The binder covered a surface of the target in which β-strands and their loops lay beside a helix bearing both acidic and hydrophobic side chains, with the C-terminal region at one edge. The target was a HicB-family protein from Ruminococcus, a predicted nuclease of the RNase H fold, and the binder was a helical miniprotein of 65 residues. All structures and effects came from computer modelling of the interface, with nothing measured by experiment.

Target sequence: MAKYAYPAIFKAEKSGYSVSFPDISGCFTQGDTLEEAKDNSKDALCLMLYDIEEKGEAIPEVSKLKEIQAKCKDIACIINCDTSEYRSHFKKLGLH

Starting binder: QSILEEAKSIVDSMKKPELPERLYKKFAKAYKAAEAMGKLDEALPMMELLLNFLKKSKEAEDANN

The two are predicted to dock like this:
């Protein structure tokens, strides 16, 4: 049972936001509004962290939000994830 | 990469509802965000994970039927 918090960067696009996580390689998503992008980022973060947990890999270190925000002009905020709450969705996708 | 080509084909063929729509939407969002940032190669881990979910779900259905 694990709860996580990681900074995400929200880059404004013509019709929404593209999201990346500086600490989680390969974790991307998007949304049509900032609220939608935040919801989708929670889902993407949980998916990647669930995979890291299942592989027994080290959980990535968490960067400080202020340091991330200082490096870019995009919106940055903390995204929370609880992989135990997310596991039922993975079971429906056929992961057992 | 062959994984990127498969992901692009899946995103481009989203008009075929035979596969789980929720999983296709996750592919499309990840692909489009990575493409917009010029970081498609960095998105491979997430796309491979989602493709593996699809393949395992189909294999489980075949084994149970």
């Amino acid at each position: 049972m694990a709860k996580y918090a990681y900074p995400a960067i929200f880059k404004a696009e013509k019709s929404g936001y593209s999201v990346s996580f500086p600490d989680i390689s390969g974790c991307f998503t998007q949304g049509d509004t900032l609220e939608e992008a935040k919801d989708n980022s929670k889902d993407a973060l949980c998916l990647m962290l669930y995979d890291i947990e299942e592989k027994g890999e080290a959980i990535p270190e968490v960067s400080k939000l202020k340091e991330i925000q200082a490096k870019c002009k995009d919106i940055a905020c903390i995204i929370n994830c609880d992989t135990s709450e997310y596991r039922s969705h993975f079971k429906k996708l056929g992961l057992h | 990469q062959s994984i990127l080509e498969e992901a692009k084909s899946i995103v481009d063929s989203m008009k075929k509802p035979e596969l789980p729509e929720r999983l296709y939407k996750k592919f499309a969002k990840a692909y489009k965000a990575a493409e917009a940032m010029g970081k498609l190669d960095e998105a491979l881990p997430m796309m491979e994970l989602l493709l593996n979910f699809l393949k395992k779900s189909k294999e489980a259905e075949d084994a149970n039927n």

At the outset, the binder's second helix lay across the target's strands, and its K26 formed a salt bridge with target D43. Its third helix ran from target F28 toward L47 and L95. Each variant was compared with the parent, the best design up to that point.

The first swap was K39R, and its predicted effect was positive. Lysine at this position in the binder's third helix had packed against target F28. Arginine kept that contact and added a hydrogen bond to target S20, probably because its guanidinium group reaches farther and offers more donors. This variant became the parent.

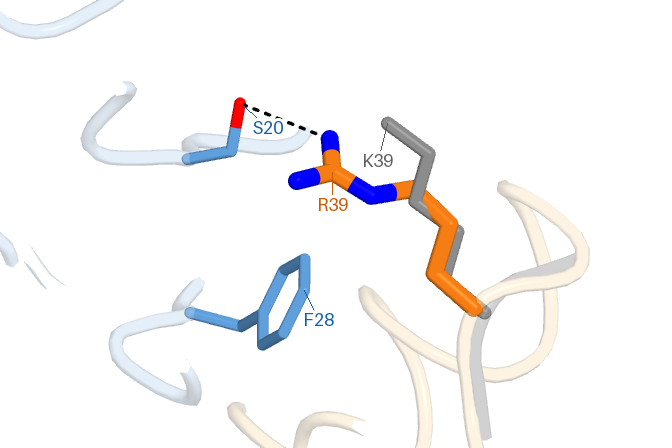
K39R beside target S20 and F28, with the old side chain gray, the new one orange and target residues blue. Here and below, any dashes link polar atoms that lie close in one sampled model; the text follows the consensus of the predictions, so the two can differ.

With E21K and F27I together, both in the second helix, the binder was far more likely to bind, by the model. Position 21 had no steady target contact before or after, and isoleucine gave up the phenylalanine's contact with target L47. Elsewhere, binder M46 gained packing on target C27 and A44, and binder M37 on target K11. Better seating of the helices or a more positive charge near an acidic surface may have helped, but neither swap could be credited alone. Both were carried forward.

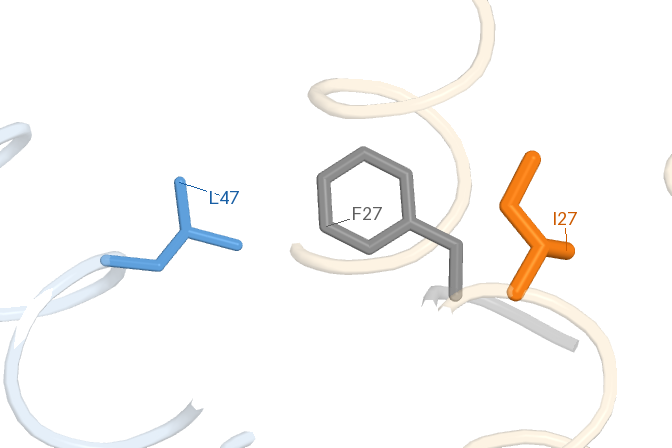
F27I beside target L47.

Combining R39Q with F53H had a negative predicted effect. Glutamine still lay against target F28, whereas histidine, farther along the third helix, kept only L95 of the target F90 and L95 pair that phenylalanine had touched. The lost charge or the more polar ring could have been responsible, and the parent was retained.

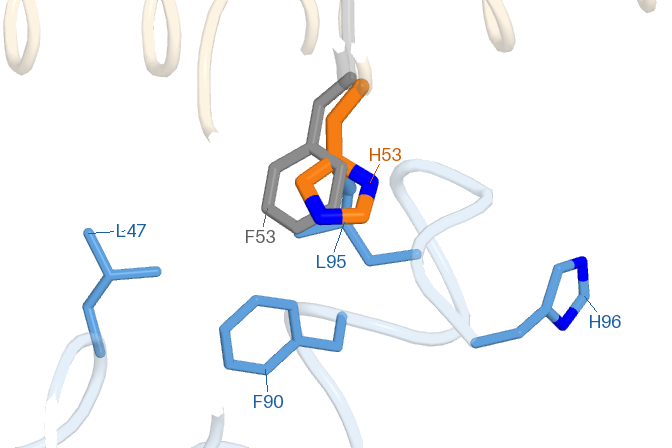
F53H among target L47, F90, L95 and H96.

L50E made the binder much less likely to bind, by the model. Both side chains rested on target L47 from the third helix, but glutamate brought a carboxylate to a hydrocarbon surface. The cost of stripping water from that charge was a plausible explanation.

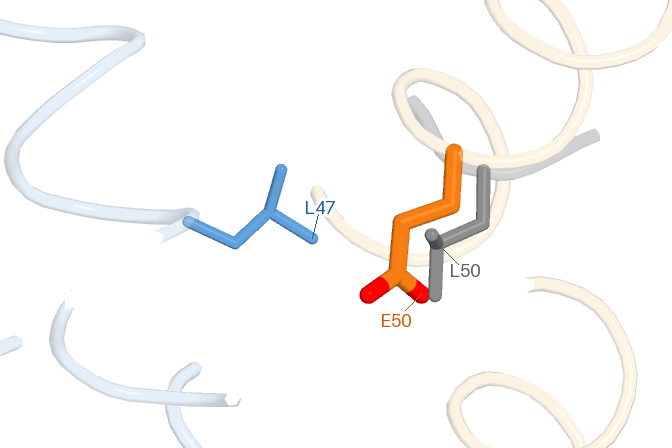
L50E beside target L47.

For R22P, the predicted effect was strongly negative. Neither residue touched the target steadily, so direct contacts did not explain the result. Proline lacks a backbone amide hydrogen and may have disturbed the early part of the second helix; the swap also removed a positive charge.

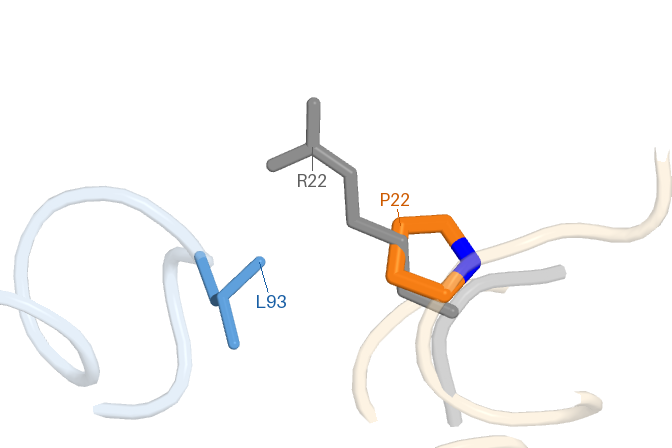
R22P, shown with target L93.

L19E left the predicted likelihood of binding about the same. Leucine, near the start of the second helix, had touched target L93, while glutamate found no steady partner. That peripheral contact apparently mattered little in this pose, and the parent kept its leucine.

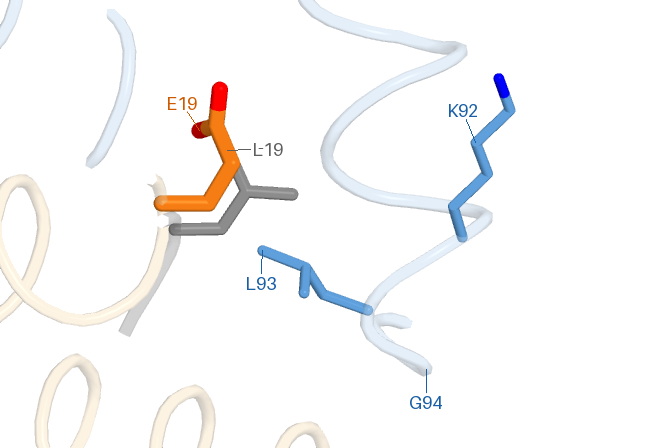
L19E near target K92, L93 and G94.

The swap E42D in the third helix had a large negative predicted effect. Both residues packed on target F28, and binder K32 lost a contact with target Q30. The contacts offered little explanation, although aspartate is a poorer helix former and has one less methylene to lay against an aromatic ring.

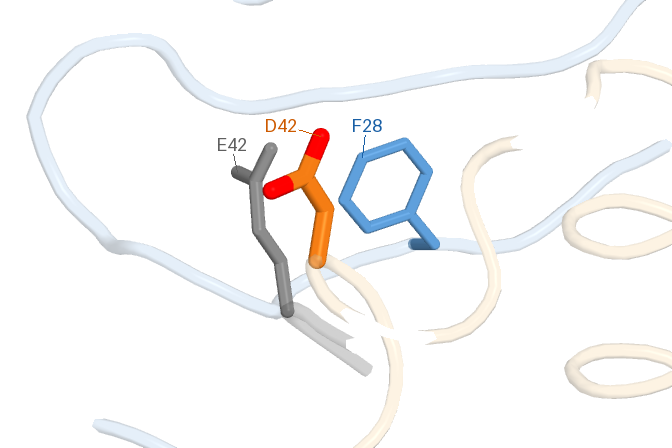
E42D beside target F28.

A variant carrying A30E and F53L was, by the model, far less likely to bind. Alanine in the second helix had touched target F28; glutamate instead packed on and hydrogen-bonded to target T29. Leucine kept the contacts with target F90 and L95 and added L47. The pose shifted, however, separating binder K29 from target N40 and binder A33 from target S18. The larger residue at 30 may have displaced the helix, though the two swaps were not tested apart.

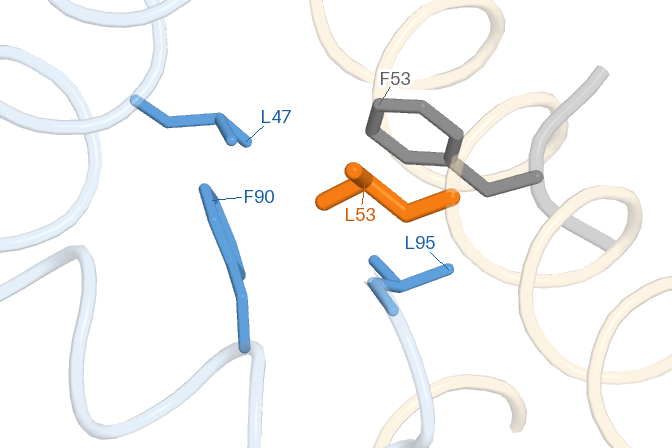
F53L among target L47, F90 and L95.

Pairing K29N with A43F also gave a strongly negative predicted effect. In the second helix, lysine had spanned target Q30 and N40, while the shorter asparagine reached only Q30, with a hydrogen bond. In the third, phenylalanine met target F28 just as alanine had. Lost reach and charge at 29, or crowding at 43, could have accounted for the decline.

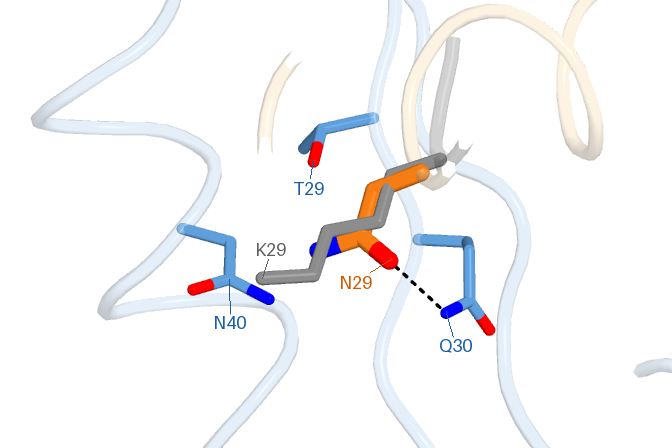
K29N near target T29, Q30 and N40.

A43E with L50F was less likely to bind than the parent, by the model. Where alanine had nestled against target F28, glutamate only grazed F28 and T29, while phenylalanine preserved the leucine's contact with target L47. The binder moved, gaining loop contacts with target K92 and L93 but losing those of its K29 with target Q30 and N40. A charge was perhaps ill suited to the spot beside F28, though the added bulk at 50 may have contributed.

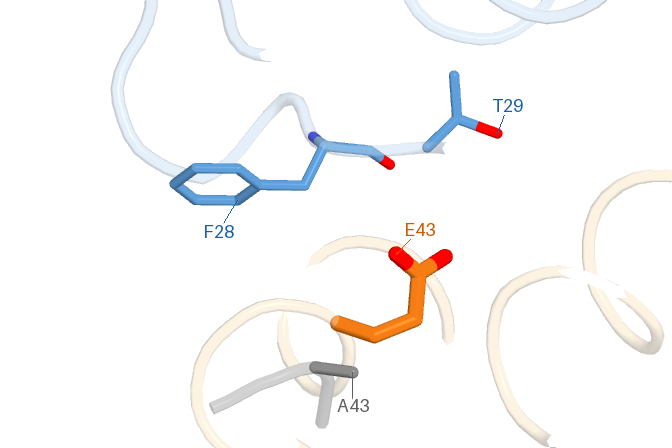
A43E near target F28 and T29, with the old binder laid onto the new pose.

The predicted effect of L19M with L49D was negative. Methionine touched target L93 as leucine had. In the third helix, L49 had packed on target L47 and D51, whereas aspartate formed a salt bridge with target K55 but sat close to the like charge of D51. Repulsion and lost packing probably outweighed the new ion pair, although L49D was not tested alone.

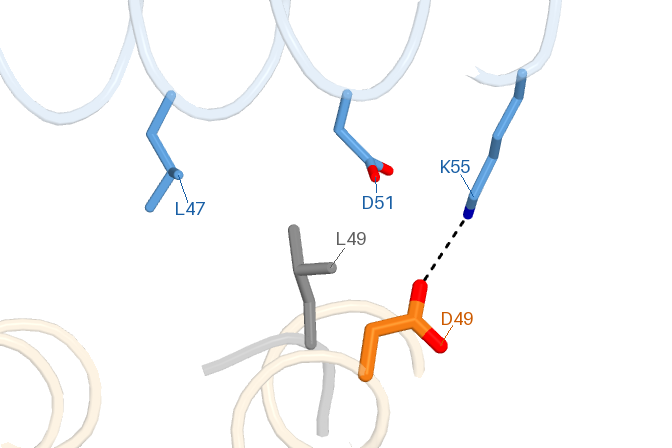
L49D near target L47, D51 and K55.

R22E left the binder far less likely to bind, by the model. Again, neither residue had a steady target contact. Binder L19 slipped off target L93, but L19E had shed that contact harmlessly. Since proline and glutamate both removed the arginine's charge, a longer-range attraction to the acidic target was a possible common explanation.

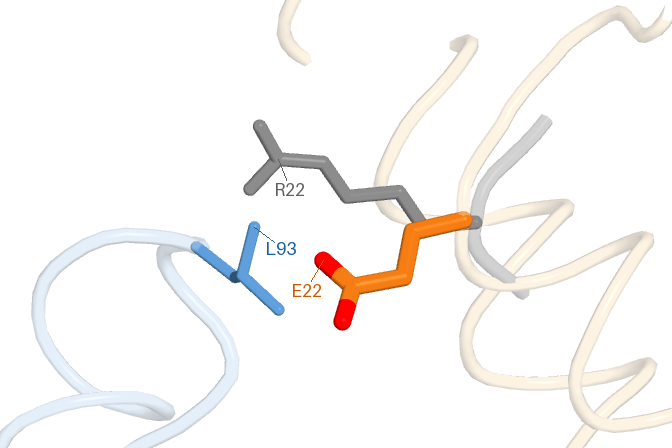
R22E, shown with target L93.

Introducing A36F and A43Q had a strongly negative predicted effect. In the parent, A36 of the second helix had only brushed target E13 and S18, and A43 had rested on target F28. The variant could not be placed on the target with confidence, so its contacts were unknown. One or both sites may have lacked room for a larger side chain.

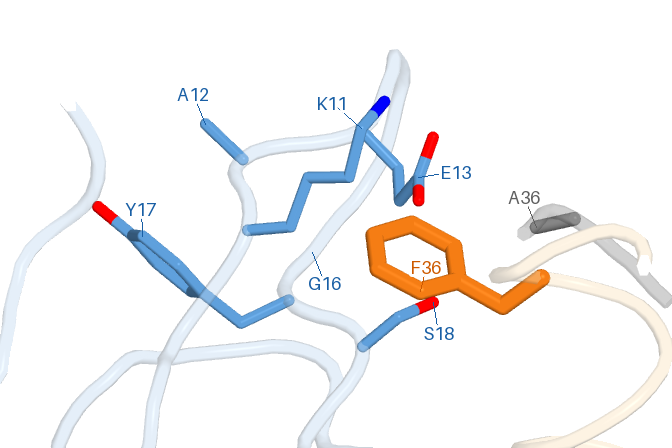
A36F near target K11, E13 and S18, with the variant laid onto the parent's pose.

By the model, L23H with A33E was much less likely to bind. These second-helix positions had packed on opposite ends of the site, L23 on target L95 and A33 on target S18 and T29. No reliable binding arrangement emerged for the variant. Putting polar groups into nonpolar positions was a possible cause, but the blame could not be divided.

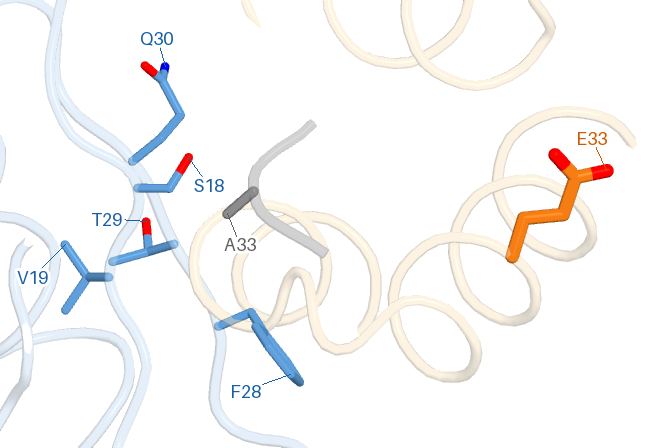
A33E near target S18, T29 and Q30, with the variant laid onto the parent's pose.

M37L made essentially no predicted difference. Methionine, late in the second helix, had spread across target K11, S18, V19, S20 and F28. Leucine lost V19 and S20 but kept the others, suggesting that a shorter hydrophobic side chain was sufficient. Methionine stayed in the parent.

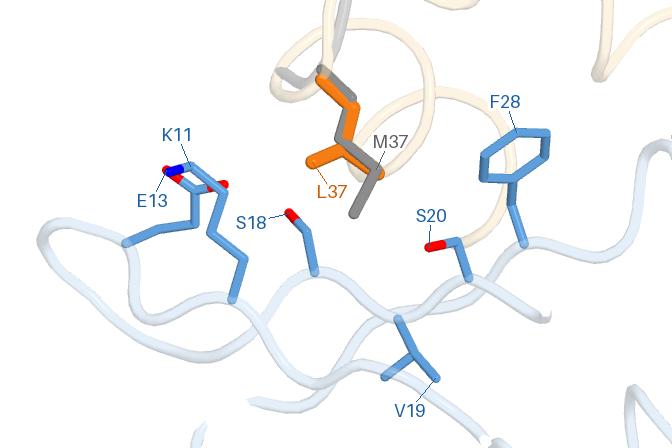
M37L over target K11, S18, V19, S20 and F28.

For K26V, the predicted effect was negative. The swap traded the second helix's salt bridge with target D43 for packing on target L47. Binder R22 took over the pairing with D43, yet this apparently did not compensate. A long, positive side chain seemed to suit the site better than a short, branched one.

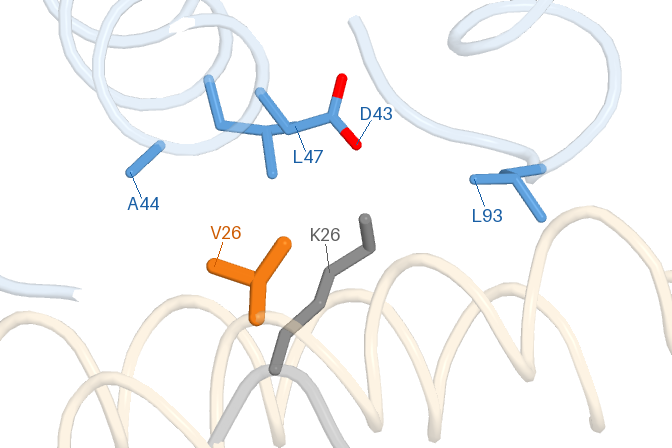
K26V near target D43, A44, L47 and L93.

With M46Q, the binder became far less likely to bind, by the model. Methionine had reached from the third helix into a hydrophobic patch of target C27, A44, L47 and M48. Glutamine kept C27 and M48 and gained packing and a backbone hydrogen bond at target F28, but lost A44 and L47. The new bond was probably poor payment for burying an amide in place of a nonpolar chain.

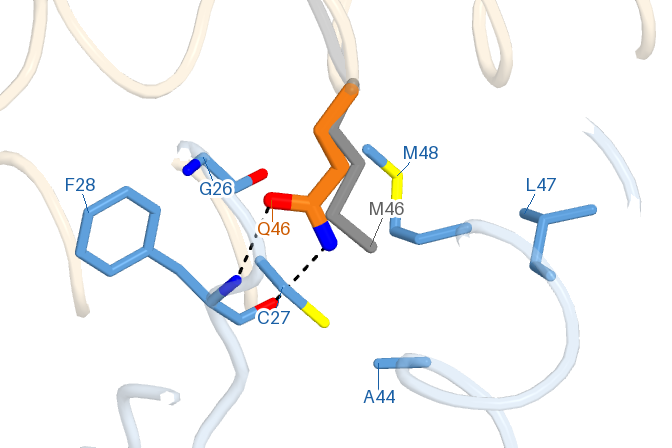
M46Q among target C27, F28, A44, L47 and M48.

The swap A33F had a positive predicted effect. Alanine had touched target S18 and T29, whereas the ring extended across target E13, S18 and Q30. The pose shifted too: binder K16 hydrogen-bonded to the backbone of target K92 and packed on L93, and binder L19 moved from target L93 to Y86. Some contacts were lost, including binder A30 with target F28, but broader coverage of the strands and the new seating apparently outweighed them. This variant became the parent.

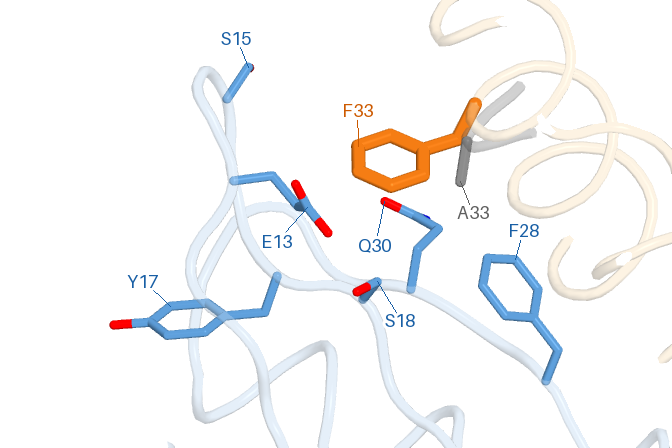
A33F near target E13, S18 and Q30, with the old binder laid onto the new pose.

L23R made the binder less likely to bind, by the model. In the new pose, leucine had packed on target D43 and Y86. Arginine formed salt bridges with target D43 and E85 and a hydrogen bond to Y86, but its neighbor, binder R22, lost its own bridge to D43. The arginines may have competed for that carboxylate, while nonpolar packing on the tyrosine was given up.

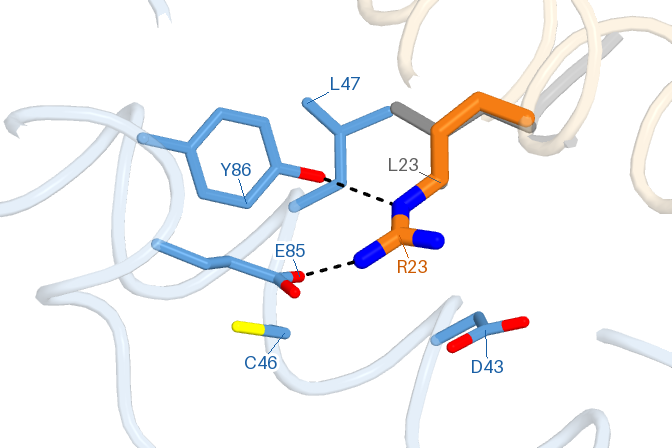
L23R near target D43, E85 and Y86.

The best design overall therefore carried E21K, F27I, A33F and K39R. By the model, it was far more likely to bind than the starting design, and its interface was predicted with confidence.

Final binder: QSILEEAKSIVDSMKKPELPKRLYKKIAKAYKFAEAMGRLDEALPMMELLLNFLKKSKEAEDANN

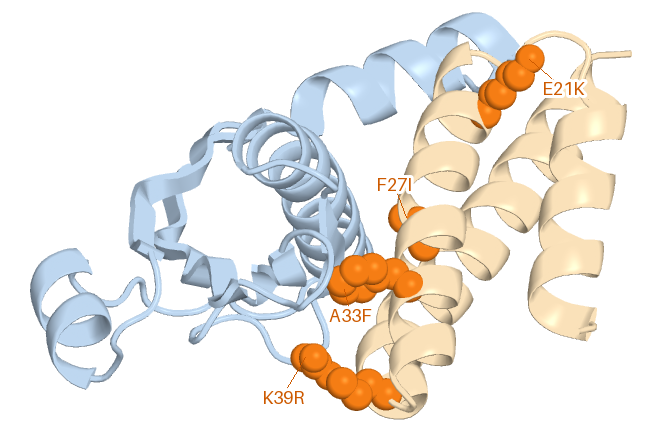
The final complex, with the target pale blue, the binder pale orange and side chains that differ from the start as orange spheres.

For this target, the predictions favored a hydrophobic center bordered by positive charge. Binder M46 and L49 covered the patch around target L47 and M48, and F53 linked it to target Y86, H89 and F90. Position 50 fared better with leucine than with glutamate. Over the strands, the preferred residues were an aromatic ring at binder 33, methionine or leucine at 37, and glutamate rather than aspartate at 42. Alanine remained the safest choice at 30, 36 and 43, although those positions were changed only in double swaps.

Around that center, the predictions favored long, basic side chains facing the target's acids. In the final model, binder R22 paired with target D43 and E85, K26 with D39 and D43, K29 with D32 and E36, and R39 with E13, while binder 23 did better as leucine than as a further arginine. The changes to avoid, by the model, were polar or acidic groups in the hydrophobic center, loss of the positive charge at 22 or 26, and new hydrogen bonds or salt bridges bought at the expense of nonpolar packing.